Substitutions in a minibinder against a Limnohabitans UspA domain protein

The target was a UspA domain-containing protein from an unclassified Limnohabitans: MKYLIAVDGSKASESAVKYAAALFKNMKGENHITVITVQDNSALKMFKKFTPKGAVDDYLREGADTNLAWSVRFLDKADVAHDMAIKFGHPSEQILKEAKAGGFDMIIMGTKGRSGWADTVLGSVAQRVAGASKVPVLLIKP

The starting design was a helical minibinder of 64 residues: SEEEKAALERKYRRDAAAFIKKAAEFDAARDESDEISEEEVQEALRNTPEGREMMRLYKKLHGA

A model of the two together, with the target as the first chain:
Amino acid sequence: MKYLIAVDGSKASESAVKYAAALFKNMKGENHITVITVQDNSALKMFKKFTPKGAVDDYLREGADTNLAWSVRFLDKADVAHDMAIKFGHPSEQILKEAKAGGFDMIIMGTKGRSGWADTVLGSVAQRVAGASKVPVLLIKP
Amino acid sequence: SEEEKAALERKYRRDAAAFIKKAAEFDAARDESDEISEEEVQEALRNTPEGREMMRLYKKLHGA
């Protein structure tokens, strides 16, 4: 089975990675894990023409590396094989697109993102993914 | 002079990096469904010291 785990550097996304690792460590069979992070470039792409060549792209890549860092280290330490994907655009759209294009069987993500509002039960990205996904979505509380 | 141009380019890169970080912080606070308009772009460029200085240097380096 192929699993897509969405991360954004938040505590909730780290919890999703921990849960997935624990779940799959005890399962037999061929399992494929891709950790995806999406850099929302909506505003920055409109400023890009006024910035030095590569400056926006470098900033977004550094942010993506930061979002992946904890998860990659955790999975490496746990001896869990995985791939990584960095996408740019609206997070919910890119997660759904990758789940379809990569033939993923399940999406795993945290219930909240970096904004982490205490008053909301489910973040907007999680709501959109769960509402539009053609595959099961596993939502992990922080 | 070449030295003056190099100094302007370094300042431009520095000011642009500061603006990009600030703009990304504002963008991170927005819901992903909220589209940014051209007016909002121009307001951000006009209403931040970083945006104003970046644009001044951009015009000087590319419009002169």
């Amino acid at each position: 089975m192929k699993y897509l785990i969405a991360v954004d550097g938040s505590k909730a996304s780290e919890s999703a990675v921990k849960y997935a690792a624990a779940l799959f460590k005890n399962m037999k069979g061929e399992n494929h894990i891709t950790v995806i992070t999406v850099q929302d470039n909506s505003a920055l792409k409109m400023f890009k023409k006024f910035t030095p060549k590569g400056a926006v792209d470098d900033y977004l890549r550094e942010g993506a590396d930061t979002n992946l860092a904890w998860s990659v280290r955790f999975l490496d330490k746990a001896d869990v094989a995985h791939d990584m994907a960095i996408k740019f655009g609206h997070p919910s759209e890119q997660i759904l697109k990758e789940a379809k294009a990569g033939g993923f069987d399940m999406i795993i993500m945290g219930t909240k993102g970096r904004s982490g509002w205490a008053d909301t039960v489910l973040g907007s990205v999680a709501q959109r993914v769960a509402g539009a996904s053609k595959v099961p979505v596993l939502l992990i509380k922080p | 002079s070449e030295e003056e141009k190099a100094a302007l380019e370094r300042k431009y890169r520095r000011d642009a990096a500061a603006f990009i970080k600030k703009a990304a912080e504002f963008d991170a606070a927005r819901d992903e469904s909220d589209e940014i308009s051209e007016e909002e772009v121009q307001e951000a460029l006009r209403n931040t010291p970083e945006g104003r200085e970046m644009m001044r240097l951009y015009k000087k380096l590319h419009g002169a």

The site centered on a largely nonpolar stretch of the target, from Ala43 to Tyr59. The binder's first helix lay along it, while its second and third helices met target Met46, Phe47 and Phe50. A binder loop reached a more polar patch around target His90, Ser92, Ser124 and Arg128. All structures and binding outcomes here were computed, and none was measured. Each round altered the template, meaning the best design so far, and was compared with it.

Round 1 made A16E/R30Q/Y58I. Binder Ala16 had rested on target Pro52, Arg30 had grazed target Ala43, and Tyr58 had packed on target Phe50. The combination was predicted to destabilize the complex greatly, and no reliable pose emerged. A charge beside the proline or the loss of an aromatic contact could have been responsible.

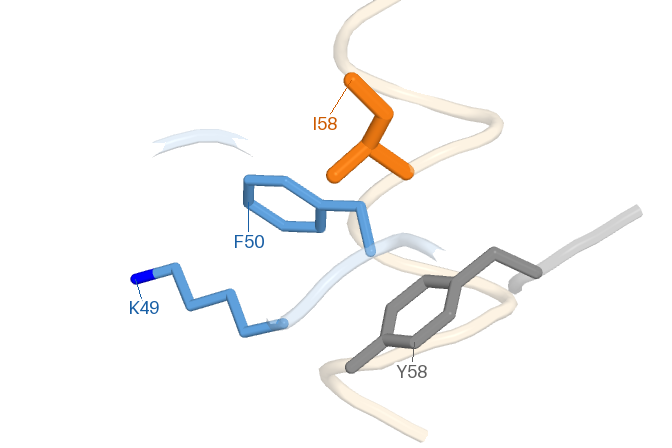
Y58I overlaid on the template's pose near target Lys49 and Phe50, with the old side chain gray, the new one orange and target residues blue. The close-ups each come from a single predicted structure, whose polar contacts are dashed; the text counts only contacts that most of the models share.

Round 2 tested Y58K alone, replacing the ring that lay against target Phe50. The variant was expected to be a weaker binder. Lys58 found no steady partner, the pose shifted, and binder Tyr12 lost its hydrogen bond to the target Phe50 backbone. A flexible, charged chain was probably a poor replacement for a flat aromatic surface.

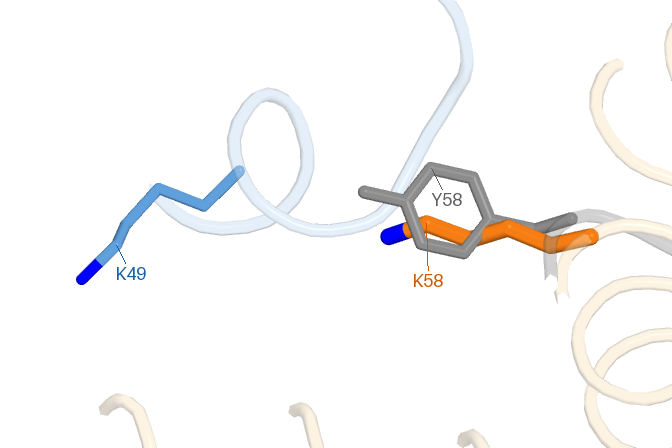
Y58K beside target Lys49, with the old binder overlaid on the new pose.

Round 3 combined F19P/I20L/Y58E. Binder Phe19 had touched target Phe47, Tyr58 had touched target Phe50, and Ile20 had nestled among target Leu44, Thr51, Ala55, Val56 and Tyr59. The calculation strongly disfavored the set and gave no dependable pose. Proline tends to break helices, making it a plausible culprit, though the other substitutions also altered nonpolar contacts.

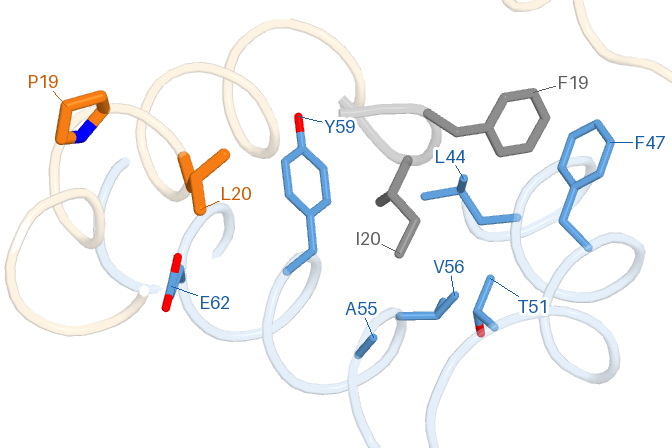
I20L and F19P overlaid on the template's pose near target Leu44, Phe47, Val56 and Tyr59.

Round 4 introduced D27Q/D31P/E32D. Binder Asp27 had sat on target Ala43, close to the like charge of target Asp40. Binder Asp31 and Glu32 had both formed salt bridges with target Arg128, along with hydrogen bonds to target Ser124 and Ser92, respectively. These substitutions were predicted to stabilize the complex, and the variant became the template. Gln27 hydrogen-bonded to the backbone of target Asp40, Ala43 and Leu44. Pro31 made no steady contact, while Asp32 hydrogen-bonded to target Ser124 and, through its backbone, to target Arg128. Relief of charge repulsion may have outweighed the lost salt bridges, but no substitution was tested alone.

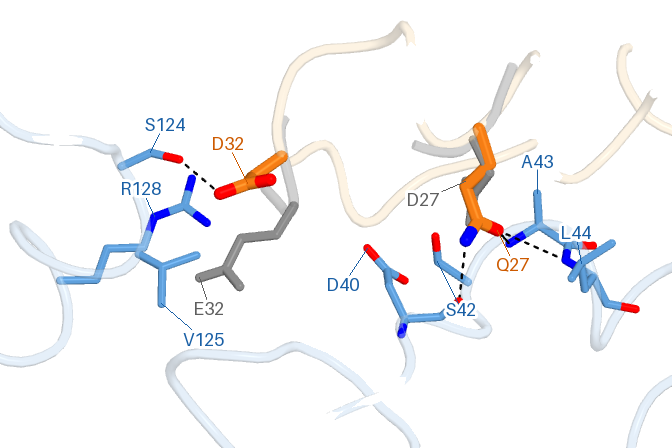
E32D and D27Q with target Asp40, Ala43, Leu44, Ser124 and Arg128.

Round 5 tried Y12R/K21L/E38V. Binder Tyr12 had hydrogen-bonded to the target Phe50 backbone and packed on target Thr51 and Pro52. Binder Lys21 had brushed target Tyr59, and Glu38 had leaned on target Met46. By the model, this variant was far less likely to bind, and it had no credible pose. Losing the tyrosine ring was one possible cause.

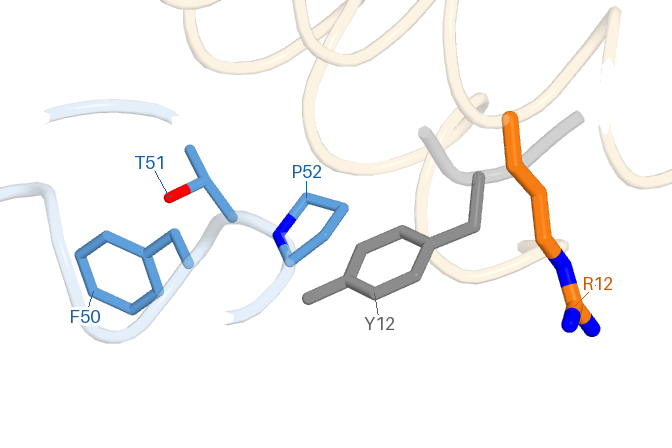
Y12R beside target Phe50, Thr51 and Pro52.

In round 6, I20K/Q27M/D32Y replaced the isoleucine packed around target Val56, the glutamine bonded to the backbone around target Ala43, and the aspartate bonded to target Ser124. A much weaker binder was expected, and the model could not place it with confidence. Lysine would have put a charge among nonpolar groups, and methionine could not supply glutamine's hydrogen bonds, so several explanations fit.

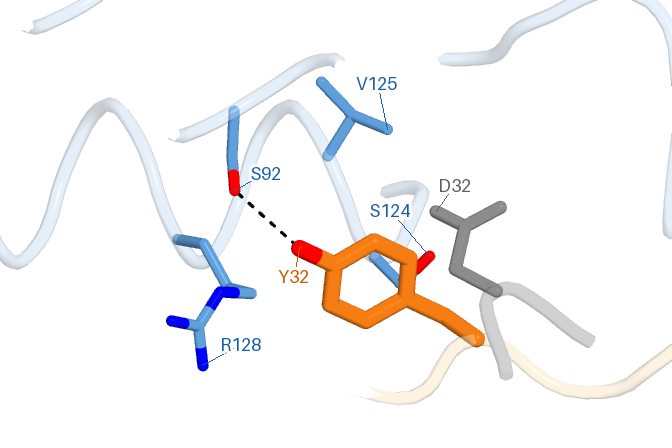
D32Y near target Ser92, Ser124, Val125 and Arg128.

Round 7 made A28R, at a binder position without a steady target contact. Predicted stability was about the same, and the template was kept. Arg28 only skimmed target Tyr59, suggesting that the position lay outside the main interface.

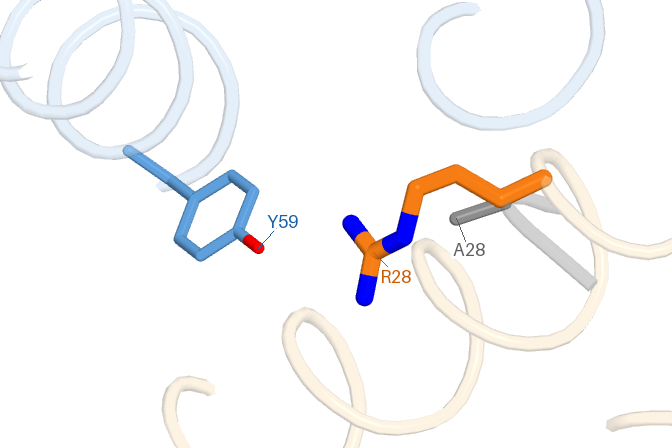
A28R near target Tyr59.

Round 8 enlarged the binder alanine resting on target Pro52, through A16F. The calculation heavily disfavored it and found no trustworthy pose. The helix probably approached the target too closely here to admit a ring.

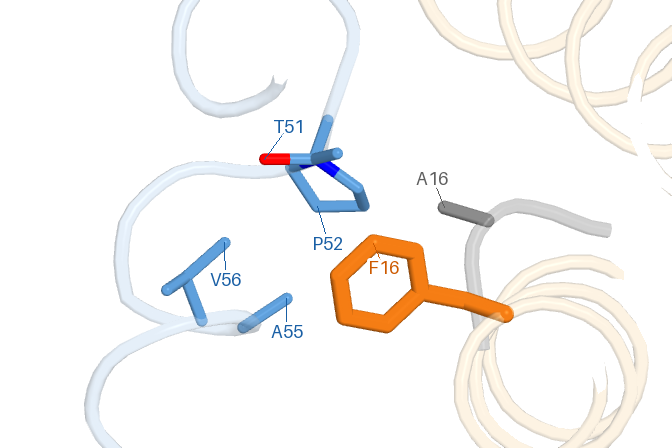
A16F with target Thr51, Pro52, Ala55 and Val56.

Round 9 made S33G in the binder loop, where the serine had only grazed target Ser42. The variant was more likely to bind, by the model, and was carried forward. Gly33 lightly touched target His90 and Arg128, while neighboring Asp32 gained packing and hydrogen bonds with target Ser92. Glycine's backbone freedom may have let the loop settle better.

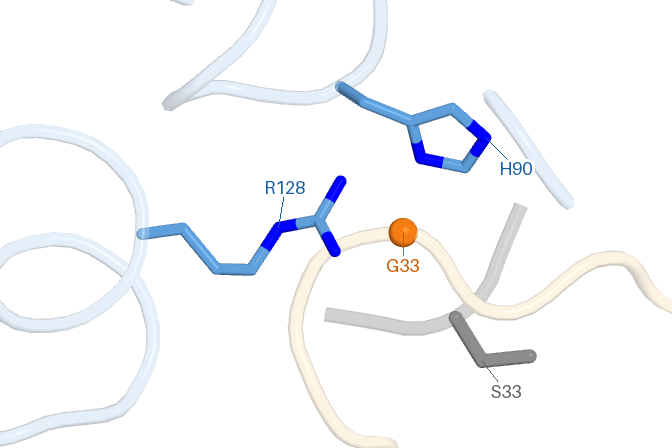
S33G near target His90 and Arg128, with the old binder overlaid on the new pose.

Round 10 tested Q27I/D32L/M54I. Binder Gln27 had hydrogen-bonded to the target backbone between Asp40 and Leu44, Asp32 had engaged target Ser92, Ser124 and Arg128, and Met54 had packed on target Phe50 and Thr51. The set was predicted to destabilize the complex. Ile27 packed on target Ala43 and Leu44, Leu32 moved to target Trp117, and Ile54 hardly reached target Phe50. The new packing apparently did not repay the lost hydrogen bonds and methionine contacts.

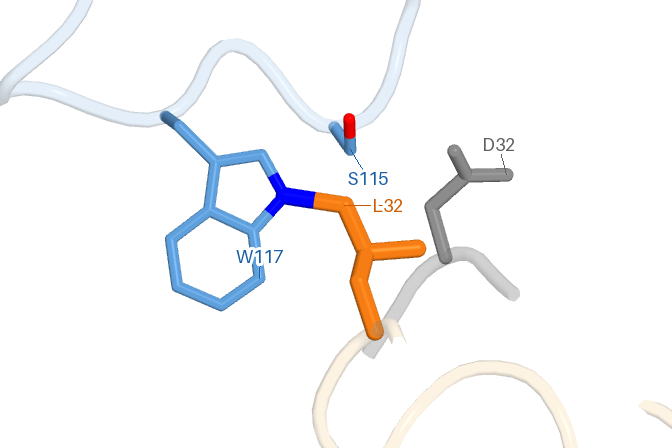
D32L near target Ser115 and Trp117, with the old binder overlaid on the new pose.

Round 11 used Y12W to swap the ring that met target Phe50, Thr51 and Pro52. The calculation had no clear preference, so tyrosine stayed. Trp12 preserved both the packing and the backbone hydrogen bond, presumably because it too is an aromatic hydrogen-bond donor.

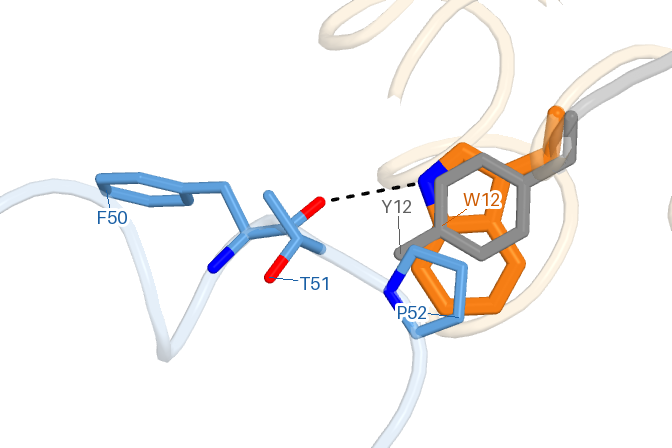
Y12W with target Phe50, Thr51 and Pro52.

Round 12 brought R30K/I36V/A44M. Binder Arg30 had no steady contact, Ile36 had packed on target Ala43 and Met46, and Ala44 had touched target Phe47. The variant was expected to be a stronger binder and became the template. Val36 kept only target Ala43, and neither Lys30 nor Met44 held a target contact. Elsewhere, binder Ile20 gained target Leu44 and Phe47, and Gln27 hydrogen-bonded to target Ser42, although some other contacts lapsed. The benefit may have come indirectly from a better fit of the first helix, with no single substitution clearly responsible.

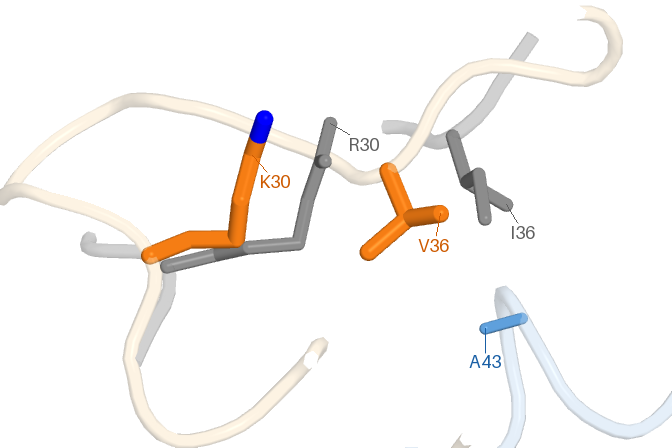
I36V and R30K with target Ala43, the old binder overlaid on the new pose.

Round 13 made D32S, where the binder aspartate now merely packed on target Ser124. By the model, binding was about as likely as before, and the template stood. Ser32 hydrogen-bonded to the same target serine, suggesting that this loop no longer needed a negative charge there.

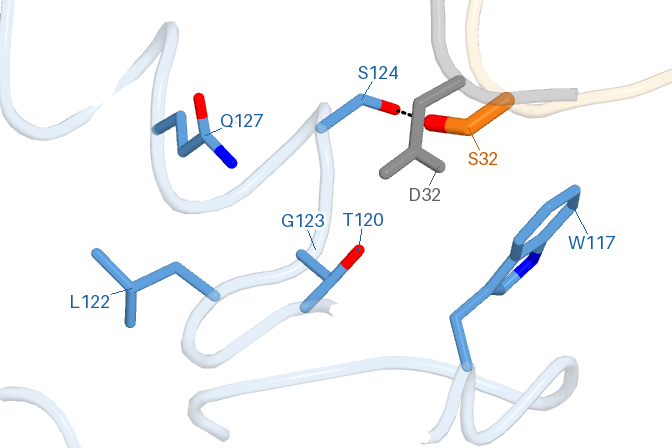
D32S near target Trp117, Ser124 and Gln127.

Round 14 restored three starting residues with Q27D/P31D/D32E. Binder Gln27 had hydrogen-bonded to target Asp40, Ser42 and Ala43, Pro31 had no steady partner, and Asp32 had touched target Ser124. The reversal was disfavored by the calculation. Asp27 made backbone hydrogen bonds but again sat near target Asp40. Asp31 brushed target Ser124 and Glu32 met target Arg128, without the original salt bridges. This agreed with round 4 in suggesting repulsion at position 27, though the same three positions again changed together.

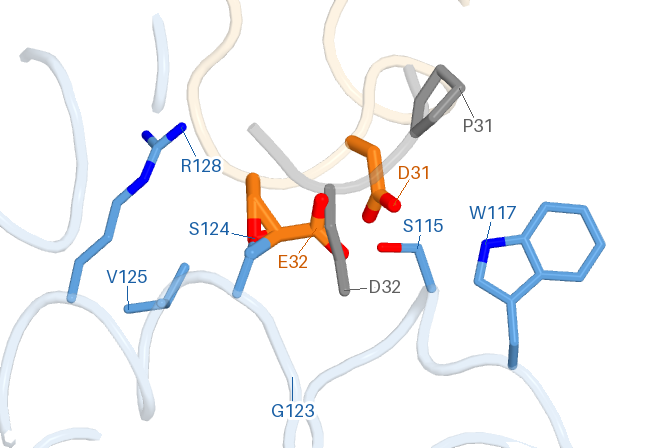
D32E and P31D near target Ser124 and Arg128, with the old binder overlaid on the new pose.

Round 15 applied I20E to the binder residue surrounded by target Leu44, Phe47, Thr51, Ala55, Val56 and Tyr59. It was predicted to destabilize the complex severely. Glu20 stayed in the pocket but lost target Thr51 and Tyr59. Burying a carboxylate without a charged partner was the likely cost.

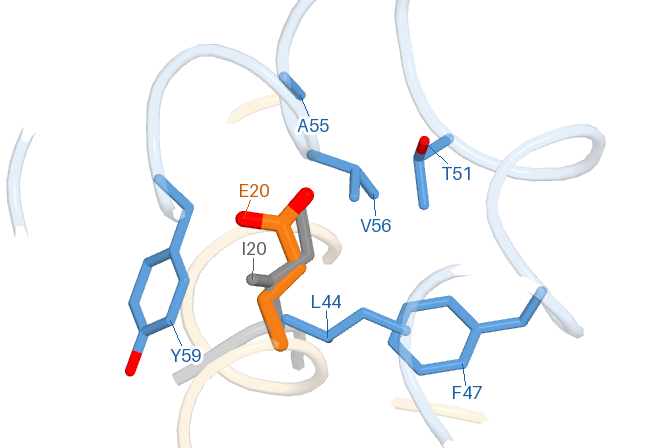
I20E among target Leu44, Phe47, Thr51, Ala55, Val56 and Tyr59.

Round 16 made F19W, enlarging the binder ring against target Phe47. The model judged this variant less likely to bind. Trp19 still packed there, but binder Ile20 lost its own contact with that ring, and Gln27 lost its bond to target Ser42. The extra bulk may have nudged the helix out of place.

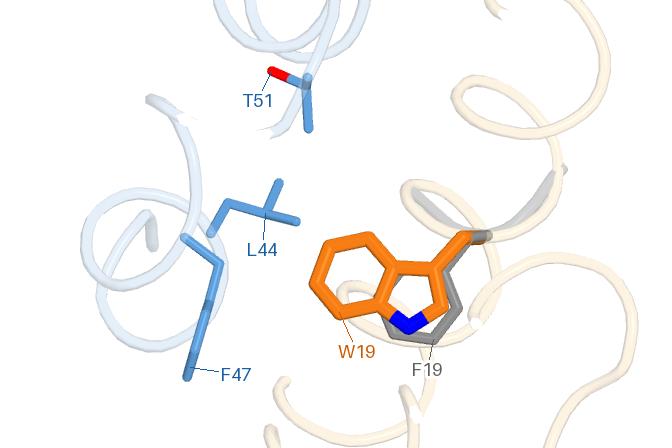
F19W with target Leu44, Phe47 and Thr51.

Round 17 tested Y12S, removing the binder ring that packed on target Thr51 and Pro52 and bonded to the target Phe50 backbone. The result was expected to be a weaker binder. Ser12 only just reached target Pro52. Although it retained a hydroxyl, it was probably too short to do either of tyrosine's jobs.

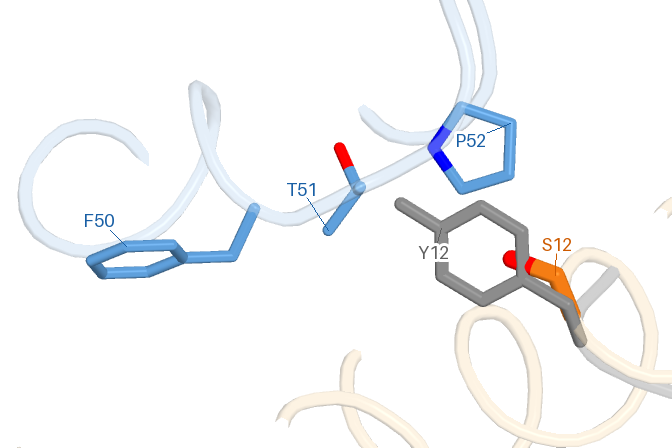
Y12S near target Phe50, Thr51 and Pro52.

The best design came from round 12 and carried D27Q/R30K/D31P/E32D/S33G/I36V/A44M. It had a confidently modelled interface and was expected to be a much stronger binder than the starting design: SEEEKAALERKYRRDAAAFIKKAAEFQAAKPDGDEVSEEEVQEMLRNTPEGREMMRLYKKLHGA

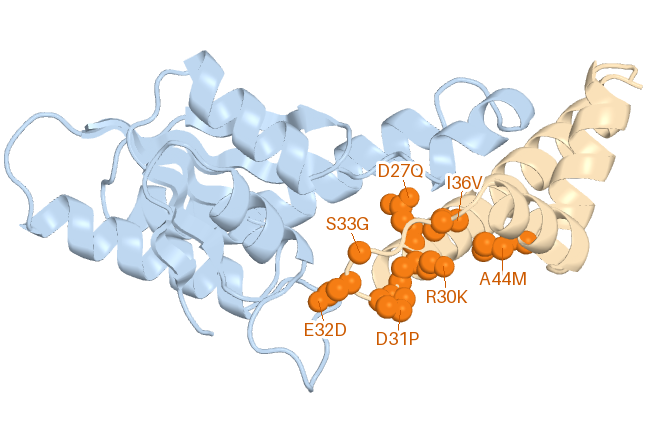
The final complex, with the target pale blue, the binder pale orange and side chains that differ from the start as orange spheres.

Overall, the predictions favored close nonpolar packing on the target's stretch from Leu44 to Tyr59. On the binder, that meant isoleucine in the pocket at 20, phenylalanine at 19 against target Phe47, a small alanine at 16 against target Pro52, and tyrosine at 58 against target Phe50. Position 12 suited an aromatic hydrogen-bond donor, either tyrosine or tryptophan.

At the polar edge, the favored designs had a neutral glutamine at binder position 27 near target Asp40, although its effect was never isolated. The loop did best with glycine at 33 and accepted aspartate or serine at 32, and lasting salt bridges to target Arg128 appeared unnecessary. The calculations argued against charge at 20 or 58, added bulk at 16 or 19, a short side chain at 12 and, more tentatively, an acid at 27.